Target, a putative eukaryotic 60S ribosomal protein L26: MKFNKQKSSSRRKMRKAHFTAPAGLRRKIMSSKLSKELRLKYKTRSLPVRKDDEVLICRGHNHGREGKVVKINRKRYKIYVERVTREKVNGESTFIGIHPSNVVLTKLKVDKNRKKILDRKAAKEN

Starting nanobody: QVQLVESGGGSAQPGGSLRLSCAVSGSLKNMDGMGWFRQAPGKQRELVARIRVYYDETNYADSVKGRFTISRDNGWNTVYLQSNSLKPEDSAVYYCNVRKLVLRELKSEHYWGQGTQVTVSS

Backbone model:
Amino acid sequence: MKFNKQKSSSRRKMRKAHFTAPAGLRRKIMSSKLSKELRLKYKTRSLPVRKDDEVLICRGHNHGREGKVVKINRKRYKIYVERVTREKVNGESTFIGIHPSNVVLTKLKVDKNRKKILDRKAAKEN
Amino acid sequence: QVQLVESGGGSAQPGGSLRLSCAVSGSLKNMDGMGWFRQAPGKQRELVARIRVYYDETNYADSVKGRFTISRDNGWNTVYLQSNSLKPEDSAVYYCNVRKLVLRELKSEHYWGQGTQVTVSS
Repeated sequence: MKFNKQKSSSRRKMRKAHFTAPAGLRRKIMSSKLSKELRLKYKTRSLPVRKDDEVLICRGHNHGREGKVVKINRKRYKIYVERVTREKVNGESTFIGIHPSNVVLTKLKVDKNRKKILDRKAAKEN
Repeated sequence: QVQLVESGGGSAQPGGSLRLSCAVSGSLKNMDGMGWFRQAPGKQRELVARIRVYYDETNYADSVKGRFTISRDNGWNTVYLQSNSLKPEDSAVYYCNVRKLVLRELKSEHYWGQGTQVTVSS
């Protein structure tokens, strides 16, 4: 007689570990949506942002500005975009940290590894 | 790697005008802005006017708004400061400035000219 599900707790723990994987969460946080043109071209809606990708800022004070990603800070979940800086009163310029959710990818840097990822994502989307 | 040469300074009467020029040579890679600062005796250097390269945005000190106009040539090899309605308070050494972004370090660097004296009679 199976009158208890003592392995039920183990299955629940395994499901929780699967859904809370840190790598998956970090990848989603650092992802940005693709422009309409890129979604049609690559058949996918979002991708983790990389250095040298080009982005359009779609929210906040810098809405409408474009530039190449020059640095990514994964600890603070910020990207830094060429030409997107804040002016100080003394004439200094500082880069503004931008959350990936506030930008749209407009051009991708594509190398061999990223092409494989894009091809795989395109096959799944079909 | 950037050289800046100012010209056009000199003496003027109150209400007069001067046109400052700055010739820019060397590498313009990562240039973010060009402008003019000034320093009067006993005072700290202050921004007078600046143009941002990528957005063509201008910024002026409150003390010169409506009187001074910054401009540049199409190639960013020369920046100008048209200084109208001059006052004795405008007397200072005027410095040309180029600002470059240091992308790897997420900061800016400044390049300065030698300065040109502007003197407005009191």

The site lies mainly on the target's strands, which supply R65, V70, K71, Y80, V84, T85, E87 and G91 through F95, with R83, V89 and N90 in loops. The nanobody meets it chiefly through its CDR2 and CDR3 loops. Positions are counted sequentially along each chain, without antibody numbering.

Every structure and binding outcome here is a computed prediction, with no experiment behind it. Each mutant is compared with the parent sequence, meaning the best nanobody up to that point.

What happens when L changes to F at position 106, in CDR3?

Prediction: The mutant ranks lower. L106 rests against target K71, Y80 and F95, whereas the mutant cannot be placed reliably. A rigid ring may fit this surface less well than leucine does. The parent sequence stays.

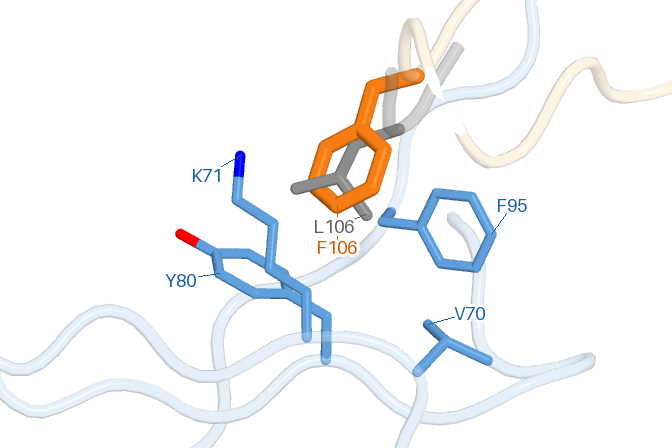
L to F at position 106 near target V70, K71, Y80 and F95, with old side chains gray, new ones orange and target residues blue. Here and below, any dashes link polar atoms that lie close in one sampled model; the text follows the consensus of the predictions, so the two can differ.

What about L to Y at position 101 with L to A at position 106?

Prediction: Binding is expected to be much weaker, and the pair is dropped. In the parent, L101 of CDR3 touches target T85 and F95, so both leucines share F95. No dependable pose emerges. Enlarging one and shortening the other could spoil their joint fit, though their effects cannot be separated.

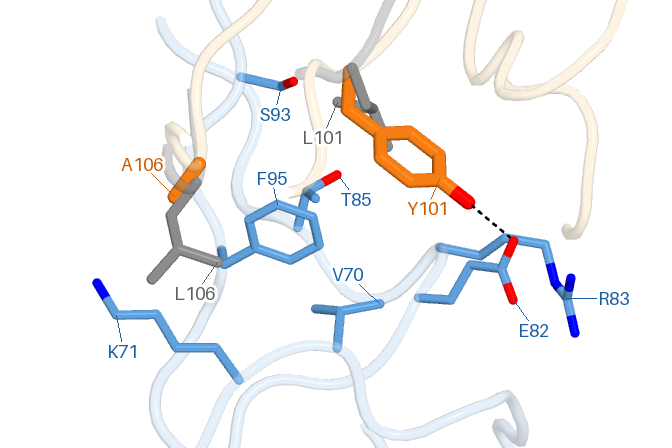
L to Y at position 101 and L to A at position 106, near target K71, T85 and F95.

How does Y to D at position 55 fare alongside S to H at position 108?

Prediction: Predicted binding is essentially unchanged, so the parent sequence stands. Y55, in CDR2, lies against target R65 and R83 and hydrogen-bonds to the R83 backbone; aspartate makes no lasting contact. At 108, in CDR3, histidine gives up serine's hydrogen bond to target E92 but keeps one to the S93 backbone and packs against S93.

Elsewhere, binder R52 loses a hydrogen bond to target T85, but two close approaches between like charges also disappear. Gains and losses may cancel.

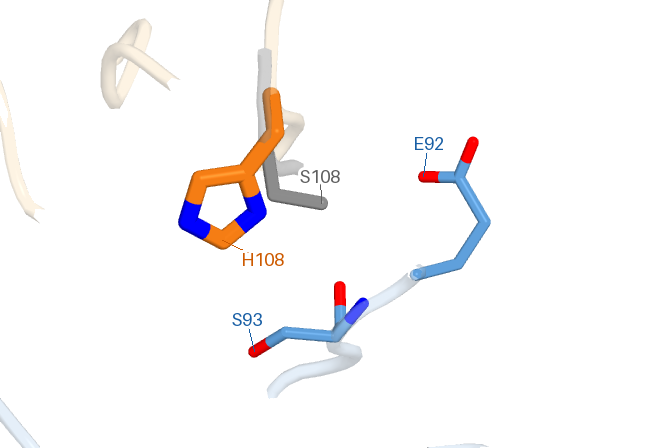
S to H at position 108, beside target E92 and S93.

Suppose R becomes T at position 99 and S becomes R at position 108?

Prediction: This mutant ranks far lower and is set aside. R99, in CDR3, forms a salt bridge with target E87, hydrogen-bonds to the G91 backbone and leans on S93. Threonine has neither its charge nor its reach, and arginine at 108 could crowd the target strand. With the pose uncertain, both explanations are tentative.

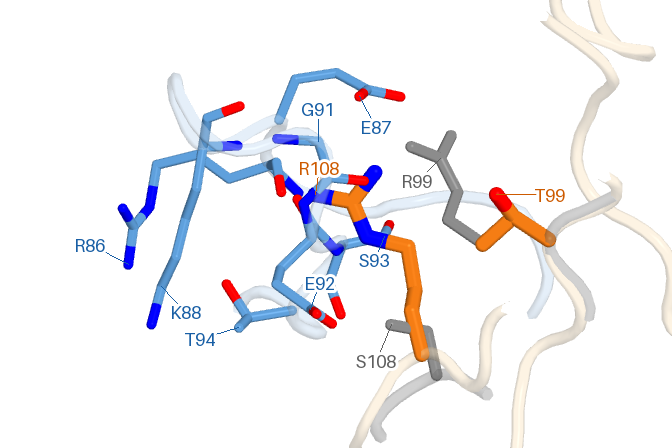
R to T at position 99 and S to R at position 108, overlaid on the parent's pose near target E87, G91, E92 and S93.

What follows from Y to K at position 54 and Y to R at position 55?

Prediction: The pair is predicted to be strongly deleterious and is not kept. Both CDR2 tyrosines lie against target R83, and Y55 also meets R65. The mutant has no trustworthy pose, but two new positive charges facing these arginines would plausibly be repelled.

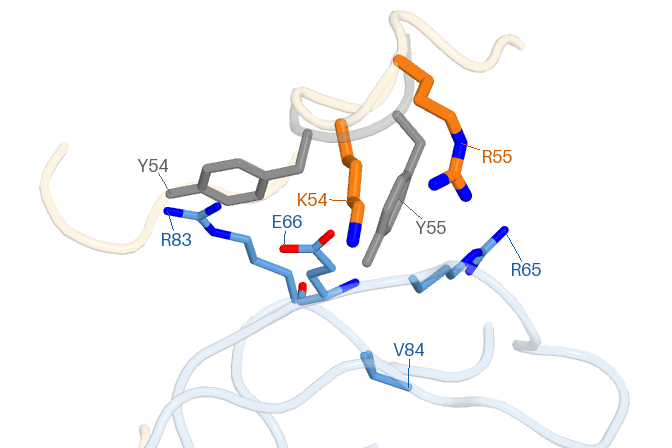
Y to K at position 54 and Y to R at position 55, overlaid on the parent's pose near target R65 and R83.

And L to N at position 28 together with L to I at position 103?

Prediction: The mutant is predicted to bind more tightly and becomes the parent sequence. Position 28, in CDR1, has no persistent target contact before or after. In CDR3, isoleucine covers target V70 and F95, as leucine does.

The gains lie nearby: binder R99 packs against target E87, the R104 backbone hydrogen-bonds to target K71, and L106 forms a backbone-to-backbone hydrogen bond with target F95. Isoleucine's branching near the backbone may settle the loop, but neither mutation is tested alone.

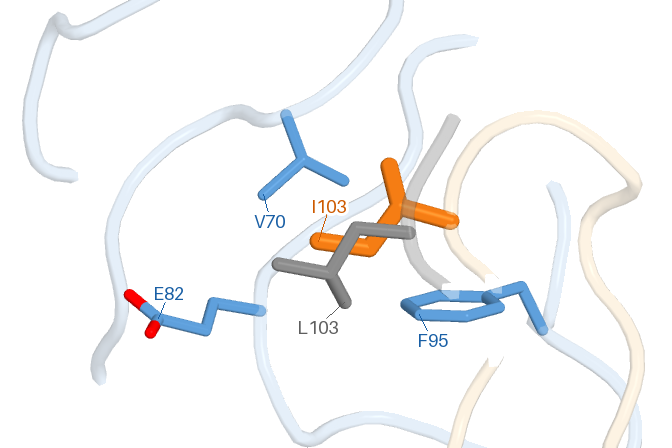
L to I at position 103, near target V70, E82 and F95.

What does S to G at position 108 do by itself?

Prediction: Predicted binding is improved, and glycine is carried forward. Serine's hydrogen bond to target E92 and its side-chain contacts with S93 vanish, while the bond between the backbones of 108 and S93 survives. Binder K107 now packs against target T94, and binder R50 against target E87. Removing the side chain may let CDR3 settle more comfortably along the strand.

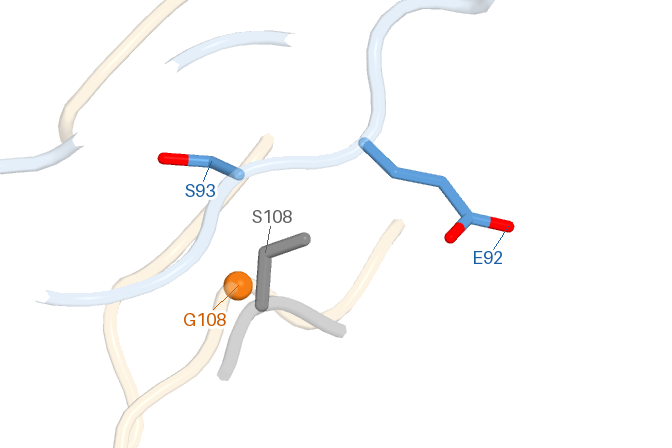
S to G at position 108, beside target E92 and S93.

How do R to S at position 104 and E to I at position 109 compare?

Prediction: These CDR3 mutations are predicted to be roughly neutral and are not adopted. R104 bonds to target K71 through its backbone, whereas serine only grazes K71. Position 109 has no stable contact with either residue. Neither original side chain seems central to the interface.

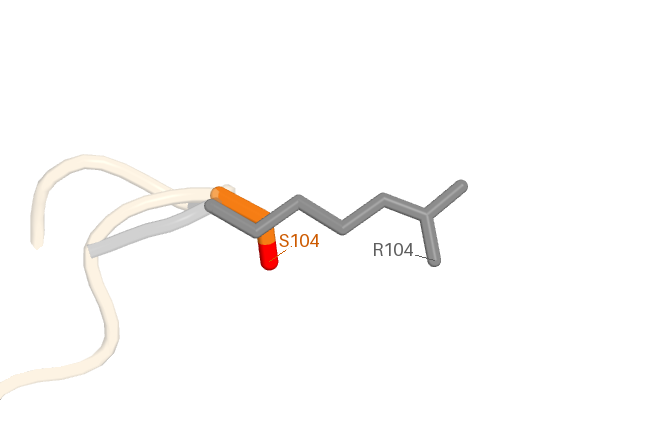
R to S at position 104, with no target residue near enough to draw.

What if N becomes K at position 59 while L becomes F at position 106?

Prediction: The combination is expected to hurt badly, and the parent sequence remains. N59, in CDR2, has no regular target contact, while L106 holds its three packing partners and its backbone bond to target F95. The mutant's placement is unresolved. Phenylalanine is the likelier cause, having already ranked lower alone, though lysine may contribute.

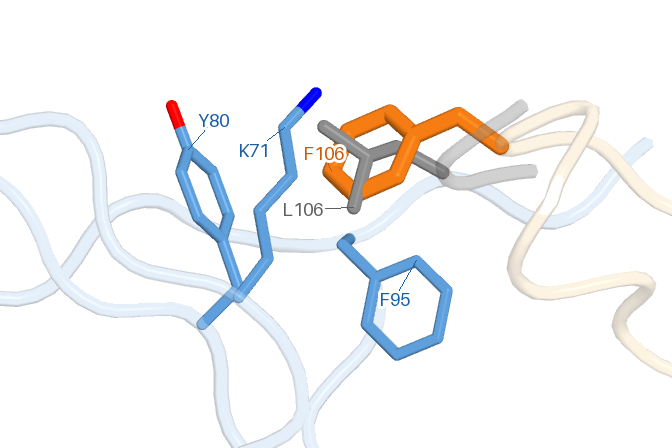
L to F at position 106, near target K71, Y80 and F95.

Where do Y to E at position 54 and R to N at position 99 leave the nanobody?

Prediction: It ranks far lower, so neither is kept. Glutamate still lies against target R83, without forming a salt bridge. Asparagine hydrogen-bonds to target S93 but loses arginine's links to E87 and G91. Binder D32 gains a bond to S93, while Y55 parts from target R65. The missing E87 salt bridge is a plausible cause, since both mutants lacking R99 fare poorly, but each carries a second mutation.

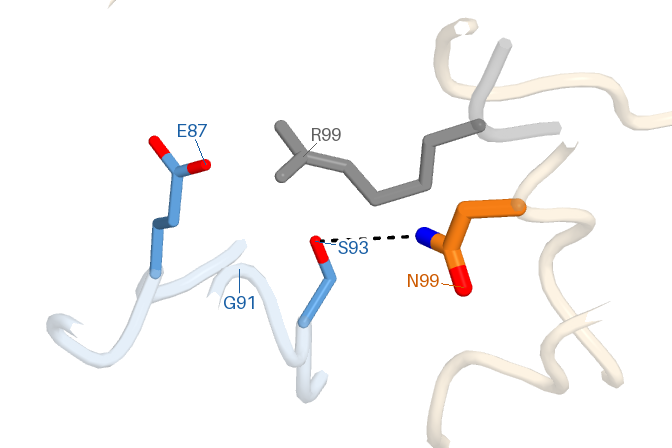
R to N at position 99, near target E87, G91 and S93.

What comes of D to G at position 56 with E to D at position 57, both in CDR2?

Prediction: The pair is expected to help, and this mutant becomes the parent sequence. Position 56 makes no sustained target contact either way, and the shorter acid at 57 loses the salt bridge to target R65. Binder R52 also loses hydrogen bonds to target R83 and T85, and Y55 stops packing against R83. These losses do not explain the improvement. Glycine might ease a strained turn, but that is conjecture.

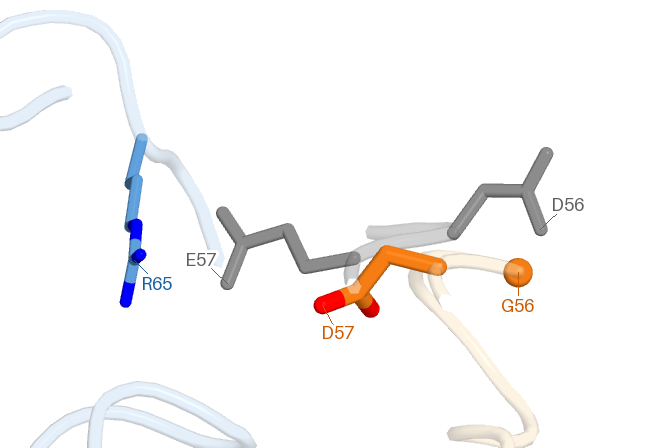
D to G at position 56 and E to D at position 57, near target R65.

What is the effect of L to V at position 106 alone?

Prediction: The mutant is predicted to bind far more weakly, so leucine stays. Valine retains the packing against target Y80 and F95 and the backbone bond to F95, but no longer reaches K71. Since the larger phenylalanine also ranks lower, this spot appears to select for leucine's length and shape.

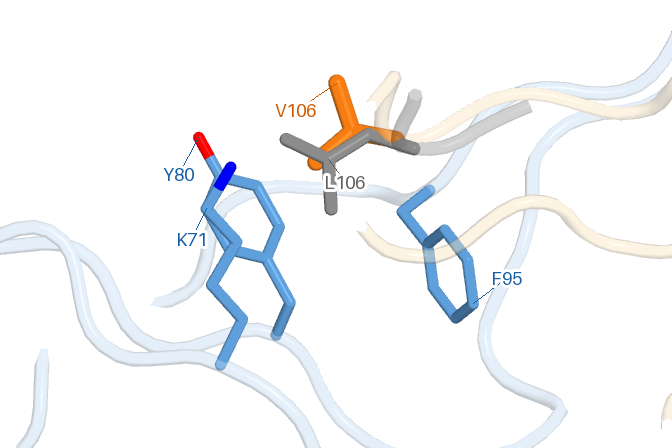
L to V at position 106, near target K71, Y80 and F95.

How about R to K at position 50 with G to P at position 108?

Prediction: Predicted binding is sharply reduced, and the parent sequence is retained. R50, in CDR2, packs against target E87 and forms a salt bridge with it. Lysine keeps the charge but lacks arginine's broad, flat tip. Proline has no backbone NH and restricts the chain, which could disrupt pairing with target S93. No credible pose is available to distinguish these possibilities.

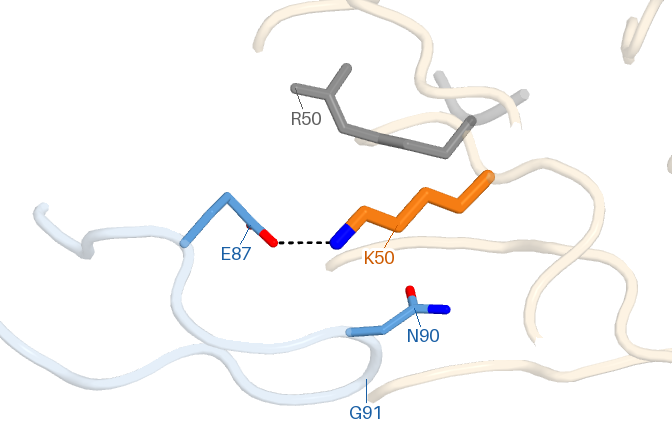
R to K at position 50, near target E87, N90 and G91.

What if L to F at position 106 accompanies G to P at position 108?

Prediction: The mutant ranks much lower and is discarded. In the parent, these positions bond backbone to backbone with target F95 and S93, respectively. The mutant's binding geometry is uncertain, but an ill-fitting ring and a proline could each disturb that pairing.

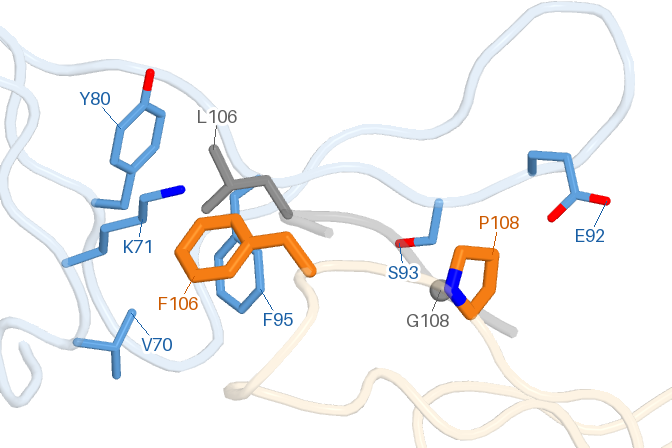
L to F at position 106 and G to P at position 108, near target K71, Y80, S93 and F95.

How does the nanobody respond to Y to R at position 55 and L to Y at position 106?

Prediction: Much weaker binding is expected, leaving the parent sequence in place. Y55 lies against target R65 and bonds to the R83 backbone, while L106 nestles against target K71, Y80 and F95. The mutant cannot be positioned with confidence. Positive charge near the arginines and a bulky ring at 106 are both suspects.

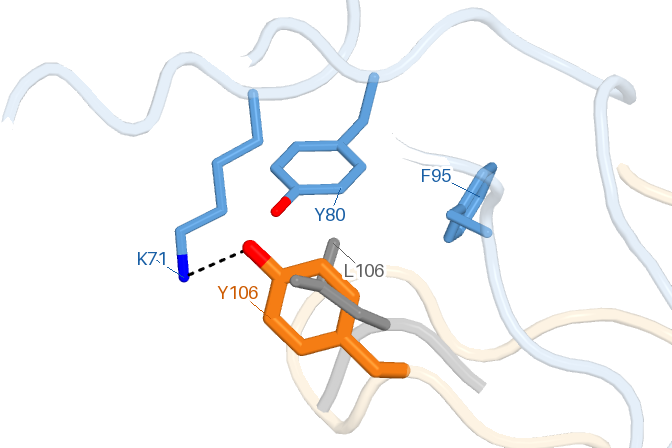
L to Y at position 106, near target K71, Y80 and F95.

And what of R to D at position 50 with L to S at position 101?

Prediction: These mutations are predicted to be highly deleterious and are not kept. Aspartate puts a negative charge where R50 pairs with target E87. Serine removes most of the nonpolar surface that L101 now presents to target R83, T85 and F95. Either could explain the result, and no reliable pose emerges.

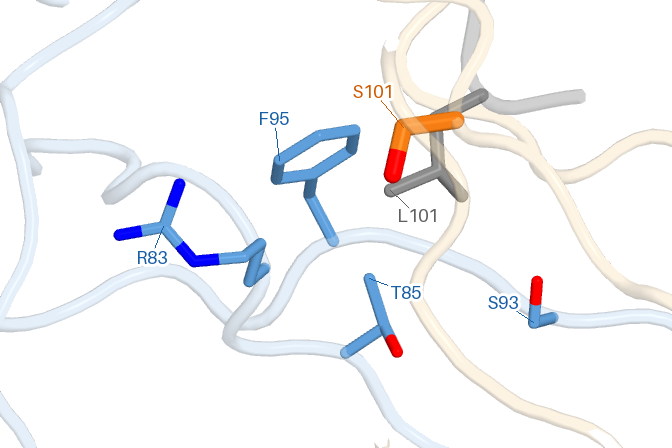
L to S at position 101, near target R83, T85, S93 and F95.

The best design overall carries L to N at position 28, D to G at 56, E to D at 57, L to I at 103 and S to G at 108. It ranks far higher than the starting nanobody, and its modelled interface is moderately confident.

Final sequence: QVQLVESGGGSAQPGGSLRLSCAVSGSNKNMDGMGWFRQAPGKQRELVARIRVYYGDTNYADSVKGRFTISRDNGWNTVYLQSNSLKPEDSAVYYCNVRKLVIRELKGEHYWGQGTQVTVSS

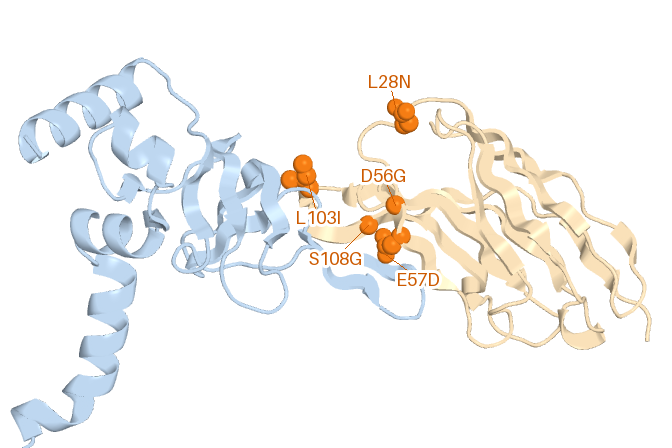
The final complex, with the target pale blue, the nanobody pale orange and side chains that differ from the start as orange spheres.

Against this target, the predictions favor a CDR3 that pairs its backbone with target S93 and F95 and covers the neighboring surface with aliphatic side chains. The clearest preference is leucine at 106, against target K71, Y80 and F95. Leucine at 101 covers target R83, T85 and F95, and isoleucine at 103 meets V70. Glycine is favored over serine at 108.

The predictions also favor arginines at 50 and 99, both paired with target E87, although that evidence comes from double mutants. Tyrosines at 54 and 55 sit against target R83 and R65, but Y55 appears replaceable, and the salt bridge from position 57 seems dispensable.

The changes to avoid are a shorter or aromatic residue at 106 and, more tentatively, proline at 108, positive charge at 54 or 55, and replacement of R50, R99 or L101.